# Changes to a helical minibinder against a PucR helix-turn-helix protein

The surface covered by the binder is made of helices and neighbouring loops, with leucine, methionine and aromatic side chains lying among lysines, histidines and other polar groups. It belongs to a PucR C-terminal helix-turn-helix domain-containing protein from Mycoplasmatota.

Target sequence: MYRYLIIESKQHKQIDDDVVMLFSDLIIPSDLYRDGYQAVLLFEHDPELSFEDVILNVMSDTLTDLRVYVSHHLPSREDRIEHIEITKMYLKQIPFEKYYYLDHKMIVKHFMYHITDSMKRHFLGKFYRDALMIETLKVYLDSNLNMVNAAKKLYIHRNTLIQRIDKFYQLTGFDVRLFLDALLVYHLIQ

Starting minibinder, 65 residues: SFQEEILRLFFRFKFASLRNIVEEGREEAAAGDDGESDGDRRARVERALADVVEQGEEFLAWFLS

The two are predicted to dock like this:
Amino acid sequence: MYRYLIIESKQHKQIDDDVVMLFSDLIIPSDLYRDGYQAVLLFEHDPELSFEDVILNVMSDTLTDLRVYVSHHLPSREDRIEHIEITKMYLKQIPFEKYYYLDHKMIVKHFMYHITDSMKRHFLGKFYRDALMIETLKVYLDSNLNMVNAAKKLYIHRNTLIQRIDKFYQLTGFDVRLFLDALLVYHLIQ
Amino acid sequence: SFQEEILRLFFRFKFASLRNIVEEGREEAAAGDDGESDGDRRARVERALADVVEQGEEFLAWFLS
């Protein structure tokens, strides 16, 4: 289970050491580094507090305006490195004031009017070229999130459909049983 | 517009969900042999309908944000 977060401050100010120290106390990173105006924390264990609560606590204690991206679970340390650089590219295109806390779903929502092929490859990961998974998702979404009807159309057992949706969630962070996640995935698989 | 497409998808999903909940509830009641009492079936259907309403409220907040 490999995660990261990226901390940015308003107007690209350098992140204060106090901010980094407070996040380090709450998140317990395996590694951390600065890259220009951004600070990156690598971690493998989720905090007991929600990430939103962690971020709000740090902003309150330091009286700073921050934006923090928190990644979904990634399968390897190497995937995390590439994922960070691509995520930074998307973050540059989102106005700082829009979010103080964001994740992969909020990035897709922001660009929902124009989803590029590179975004589909990034957010779908291994499933971008998985014809069976993409067909499964399309039929499920076209069946209006009805498991029974989708399983009938796919000629599979409902439990098999549940297993495919669970696998998709585990590797992409999108749970298509949730309507808002399904809406985002609908646009990613087009 | 793209916003119109998002709204159309939302309403399509919600109307289909409501129809399915009502239809499945009627079919299960008519069959009468699913091992579930009428009271338990009604409670399950009511919970499913409440979930659809909550999803609509969540969508509105999301859409307007």

All the structures and binding outcomes described here come from computational prediction, and none has been measured. Each step applies script-chosen changes to the best design so far, the incumbent, and is judged against it. Changes are always in the binder.

Step 1. I6A in helix 1 and E58D in helix 2 together rank worse than the starting design. Alanine removes most of a branched hydrophobic side chain, while aspartate keeps the negative charge on a shorter arm. Neither design can be placed reliably on the target, so contacts cannot explain the difference. The starting design remains the incumbent.

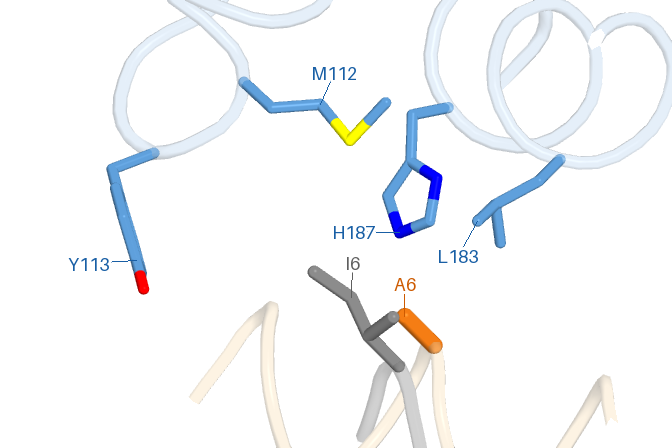
I6A is shown with target Met112, Tyr113, Leu183 and His187, with the old side chain in gray, the new one in orange and the target residues in blue. Each close-up shows one of several predicted models, with close polar atoms joined by dashes; only those that persist from model to model count as bonds in the text.

Step 2. I6W and F10Y, both in helix 1, give a predicted loss. Tryptophan is much bulkier than isoleucine, and tyrosine adds a polar hydroxyl to a nonpolar ring. Either could be unwelcome, but with no trustworthy pose before or after, the cause stays open.

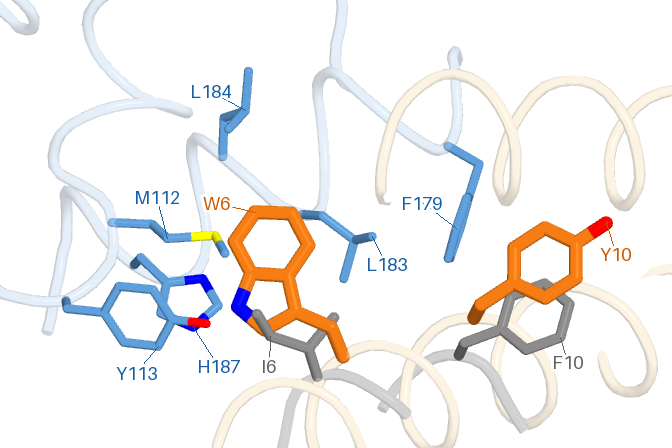
I6W and F10Y are shown with target Met112, Tyr113, Phe179, Leu183 and His187.

Step 3. The pairing of F2P and W62F underperforms in silico. Proline replaces an aromatic residue at the start of helix 1, and a smaller ring replaces the indole near the end of helix 2. The binding mode is still undefined, leaving no contacts to interpret.

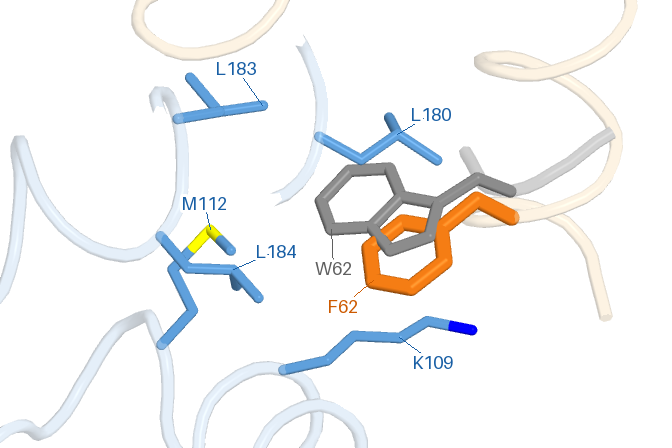
W62F is shown with target Lys109, Met112, Leu180, Leu183 and Leu184.

Step 4. Combining R12Y with F13Y is expected to reduce affinity. These adjacent changes in helix 1 remove a positive charge and put a hydroxyl on the neighbouring ring. Again neither model settles on a dependable pose, and the two effects cannot be separated.

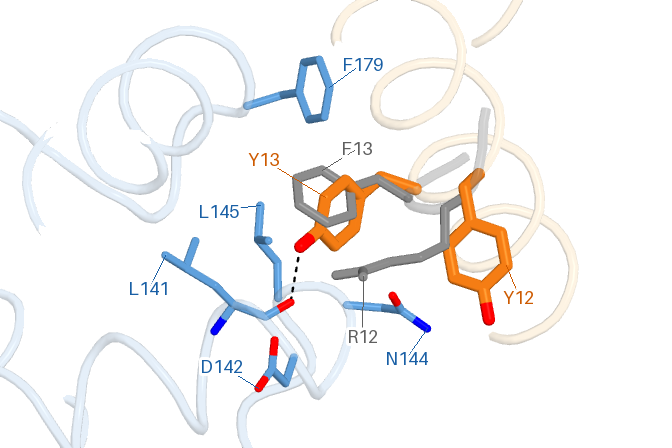
R12Y and F13Y are shown with target Leu141, Asp142, Asn144, Leu145 and Phe179.

Step 5. E58D and W62F, now tried together, rank worse. Both shrink a side chain in helix 2 while preserving its acidic or aromatic character. Placement on the target remains too uncertain to supply a reason, and the starting design stays.

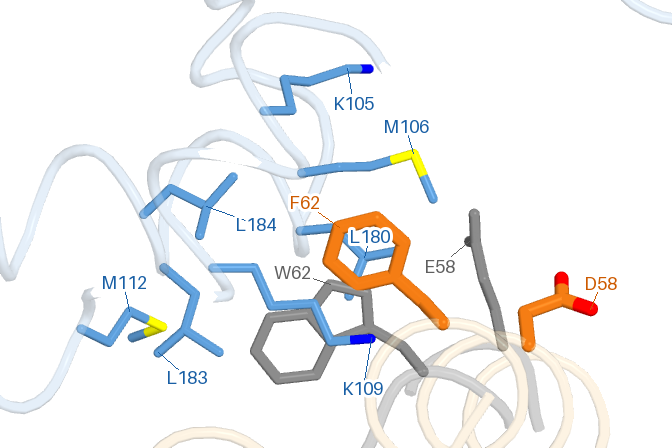
E58D and W62F are shown with target residues including Lys105, Lys109, Met112 and Leu183.

Step 6. F2P with Q3R brings a predicted gain. The binder now has a credible pose, in which its Pro2 and Arg3 both rest against target Tyr113. Proline is generally tolerated in the first turn of a helix, and arginine can lie along an aromatic ring, so the pair may help locate this end of helix 1. F2P also appeared in the losing pair of step 3, which makes Arg3 a tempting explanation, but neither change is tested alone. Both are carried forward.

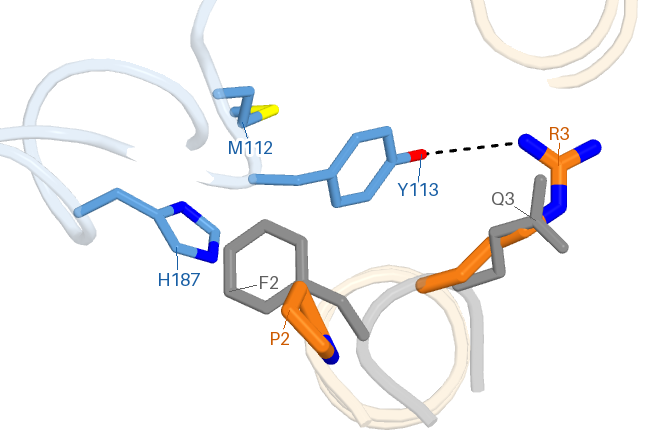
F2P and Q3R are shown with target Met112, Tyr113 and His187.

Step 7. With P2L and I6S, the design underperforms the new incumbent in silico. Before the changes, binder Pro2 touches target Tyr113, and binder Ile6 sits against target Met112, Tyr113 and Leu183. Afterwards the pose becomes uncertain. A small polar serine would plausibly cover that hydrophobic patch poorly, although losing the proline may also matter.

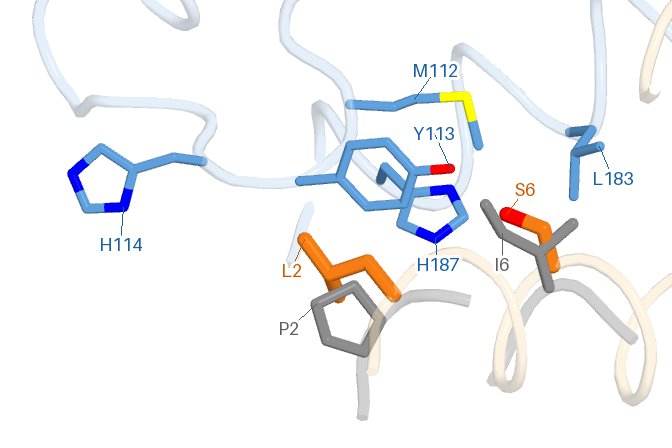
P2L and I6S are shown with target Met112, Tyr113, His114, Leu183 and His187.

Step 8. N20Y and F59L are together expected to reduce affinity. In the incumbent, Asn20 of helix 1 only grazes target Asn146, whereas Phe59 of helix 2 lies against target Phe179 and Leu183. The variant has no reliable placement. Leucine may fill the phenylalanine's space incompletely, or tyrosine may be too large beside the target loop.

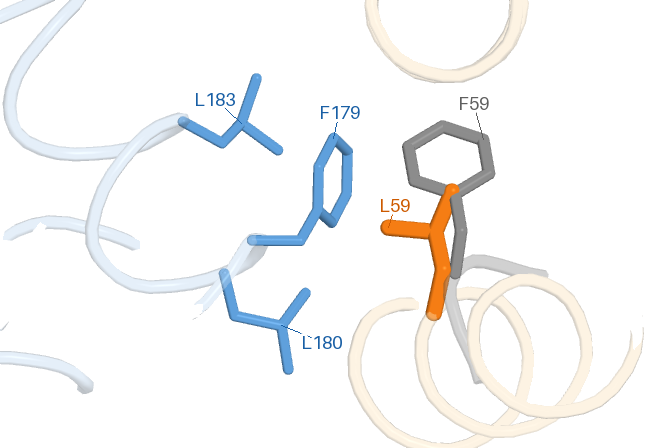
F59L is shown with target Phe179, Leu180 and Leu183.

Step 9. S17A with W62F ranks far better and becomes the incumbent. Binder Ser17 in helix 1 has no persistent partner, but the alanine replacing it meets target Phe179, offering a nonpolar methyl group and a stronger helical preference. Binder Trp62 hydrogen-bonds to the backbone of target Lys109 and contacts Lys109, Met112, Leu180 and Leu183. Phe62 gives up that bond and lies against target Lys98 and Lys109, presumably along their aliphatic stems. The wider interface shifts too: binder Phe10 gains target Leu180 and Leu183, and binder Arg12 bonds to the backbone of target Asp142. Meanwhile binder Leu9, Phe13 and Phe59 lose contact with target Leu183, Asn144 and Phe179, respectively. The large predicted gain may therefore reflect a reseating of the binder. W62F was in losing pairs earlier, but on a different background, so the credit cannot go to Ala17 alone.

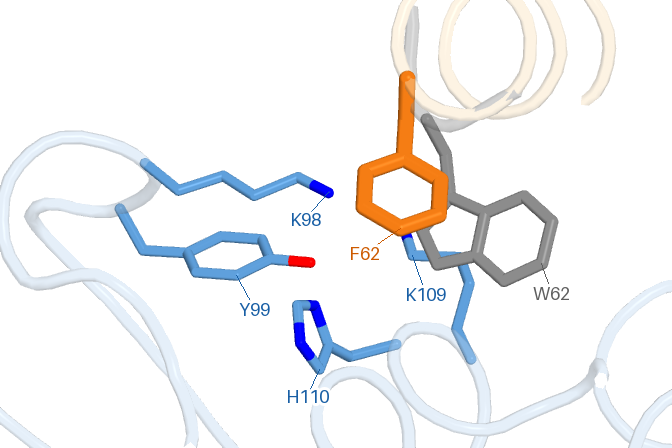
W62F is shown with target Lys98, Tyr99, Lys109 and His110, with the old binder laid onto the new pose.

Step 10. R3K and F13I produce a large predicted loss. In the incumbent, Arg3 leans on target Tyr113, and Phe13 occupies a hydrophobic pocket formed by target Leu141, Leu145, Phe179, Ala182, Leu183 and Tyr186. The variant can no longer be placed with confidence. Isoleucine, shorter and branched near the backbone, probably cannot fill the pocket as the ring does, though exchanging arginine's flat guanidinium for an amine could contribute.

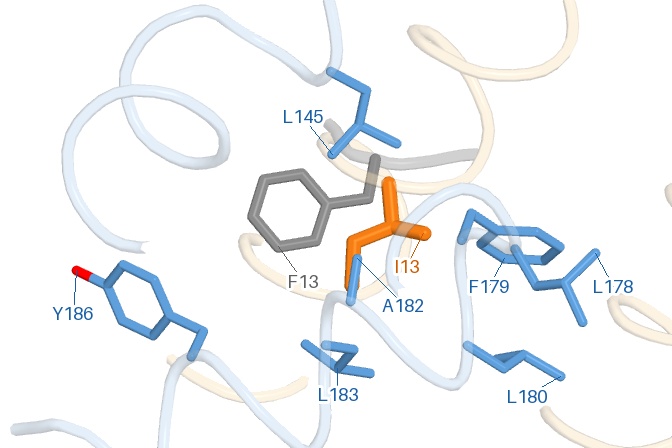
F13I is shown with target residues including Leu145, Phe179, Leu183 and Tyr186, with the variant laid onto the earlier design's pose.

Step 11. F13W plus R19Q ranks worse. Binder Trp13 keeps most of the pocket contacts, reaches target Asn144 and hydrogen-bonds to the backbone of target Leu141, but loses target Tyr186. Further along helix 1, Arg19 bonds to the backbone of target Asn144, whereas Gln19 finds no lasting partner. Binder Phe10 also loses target Leu180 and Leu183, and binder Arg12 loses its bond to target Asp142. New contacts from binder Ile6, Asn20 and Gln55 to target Leu183, Asn146 and Leu178, respectively, do not make up the difference. The larger ring may displace helix 1, or the missing arginine may loosen its hold on the loop.

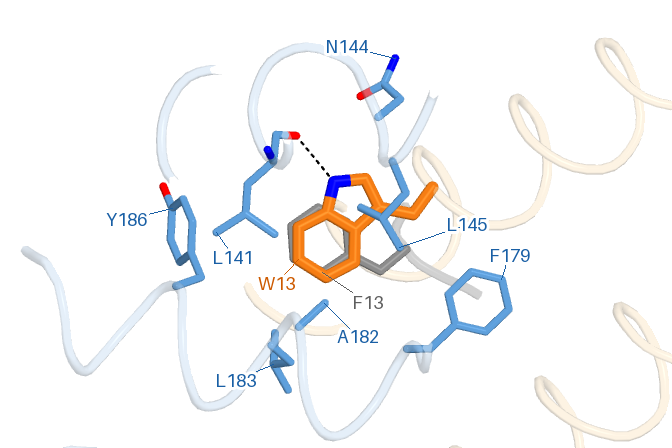
F13W is shown with target residues including Leu141, Asn144, Leu145, Phe179 and Tyr186.

Step 12. L9A and K14F, both in helix 1, are expected to enhance affinity, and both are kept. Their partners are unchanged: binder position 9 still touches target Tyr186, and position 14 still touches target Phe179. Phenylalanine plausibly suits that aromatic neighbour better than a charged, flexible lysine, while alanine may let the helix settle more comfortably. Elsewhere, binder Arg3 gains a hydrogen bond to target Tyr113, binder Gln55 reaches target Phe179, and binder Arg12 moves its backbone partner from target Asp142 to Leu141. The share due to each change is unknown.

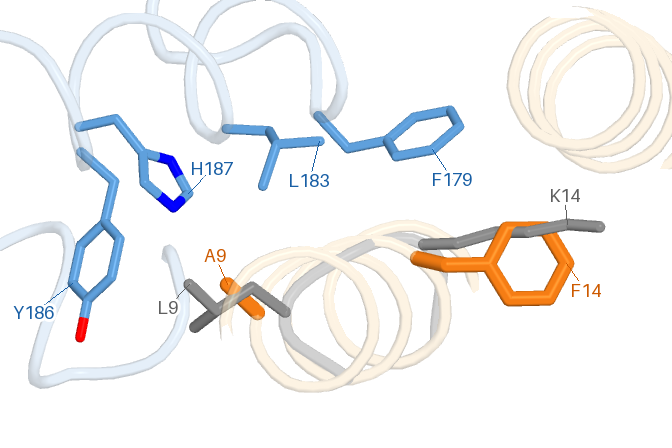
L9A and K14F are shown with target Phe179, Leu183, Tyr186 and His187.

Step 13. The variant carrying I6V and F63N underperforms in silico. Binder Val6 retains the isoleucine's partners, target Met112, Tyr113 and His187, with a smaller side chain. At the end of helix 2, Asn63 hydrogen-bonds to target Tyr113 where Phe63 offered ring packing. Binder Arg3 loses its own bond to that tyrosine, binder Phe13 loses target Ala182, and binder Arg12 returns from target Leu141 to Asp142. Although binder Pro2 regains target Tyr113 and binder Asn20 bonds to the backbone of target Asn144, reduced nonpolar coverage around the tyrosine may outweigh these additions.

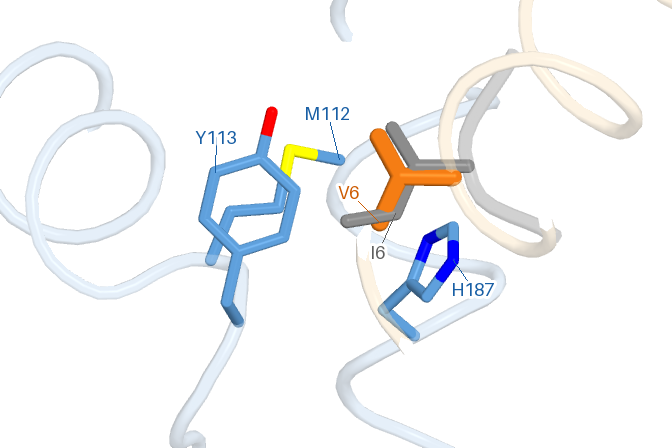
I6V is shown with target Met112, Tyr113 and His187.

Step 14. F14I with A16E ranks far worse. In the incumbent, Phe14 meets target Phe179, and Ala16 tucks against target Asn144 and Leu145. With both helix 1 positions changed, no dependable pose remains. Glutamate would bring bulk and charge to a spot occupied by a methyl group, and isoleucine removes an aromatic pairing, so either could underlie the loss.

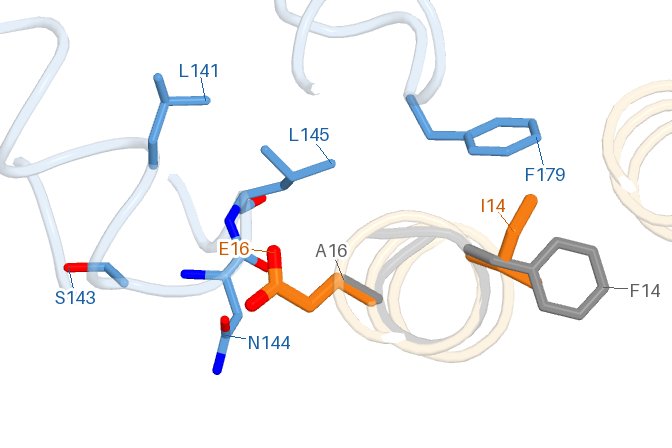
F14I and A16E are shown with target Leu141, Ser143, Asn144, Leu145 and Phe179, with the variant laid onto the earlier design's pose.

Step 15. For I6A and F59I, the result is a predicted loss. Binder Ala6 loses target Met112 and only brushes Tyr113 and His187. Binder Phe59 spans target Lys109, Met112, Leu180 and Leu183, whereas Ile59 contacts Phe179 and Leu183. Binder Arg3 comes away from target Tyr113, and binder Phe10 from target Leu180. A new salt bridge between binder Glu58 and target Lys109 apparently cannot compensate for the thinner hydrophobic packing.

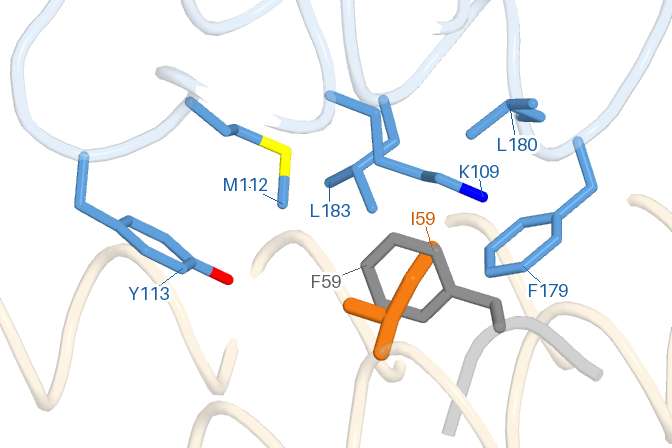
F59I is shown with target Lys109, Met112, Tyr113, Phe179, Leu180 and Leu183.

Step 16. A16V and F59P are expected to reduce affinity sharply. Binder Val16 keeps target Asn144 but loses Leu145, and binder Asn20 loses its bond to that leucine's backbone, suggesting crowding at the loop. Binder Pro59 retains only a glancing contact with target Leu180, and proline within helix 2 is likely to distort it. The Glu58 salt bridge to target Lys109 appears again, while binder Arg3 loses its bond to target Tyr113 and binder Phe10 loses target Leu180. The incumbent stands.

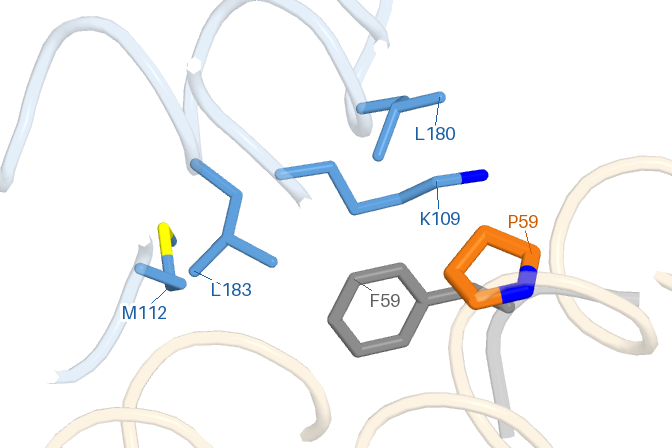
F59P is shown with target Lys109, Met112, Leu180 and Leu183.

The best design overall comes from step 12 and carries F2P, Q3R, L9A, K14F, S17A and W62F. It ranks far better than the start, and its interface is predicted with confidence.

Final sequence: SPREEILRAFFRFFFAALRNIVEEGREEAAAGDDGESDGDRRARVERALADVVEQGEEFLAFFLS

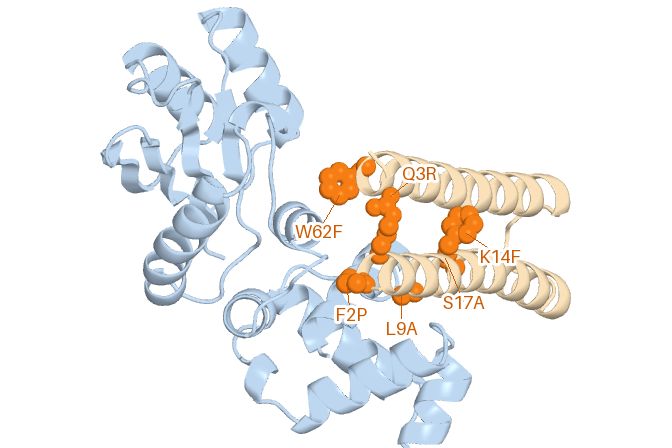
The whole final complex is shown with the target in pale blue, the binder in pale orange and the side chains that differ from the start as orange spheres.

The predictions favor a binder with a broad hydrophobic face rich in phenylalanine. On helix 1, Phe13 fills the pocket between target Leu141, Leu145, Ala182, Leu183 and Tyr186, and Phe10 covers target Phe179, Leu180 and Leu183. Binder Phe14, Ala17, Val52 and Gln55 also gather around target Phe179. On helix 2, Phe59 extends the packing to target Met112 and Lys109, and Phe62 lies against target Lys98 and Lys109. Among these rings, the preferred design has small alanines at positions 9, 16 and 17.

At one edge, the models favor binder Arg3, Ile6 and Phe63 around target Tyr113. At the other, they favor polar side chains, with binder Arg12 hydrogen-bonding to target Asn144 and the Leu141 backbone, and binder Asn20 to the backbone of target Leu145.

Because the changes came in pairs, advice on any single position is an inference. With that caution, the predictions argue against shrinking or greatly enlarging binder Ile6, replacing Phe13 or Phe59, adding bulk or charge at position 16, placing proline inside helix 2, or giving up hydrophobic packing for a new hydrogen bond or salt bridge.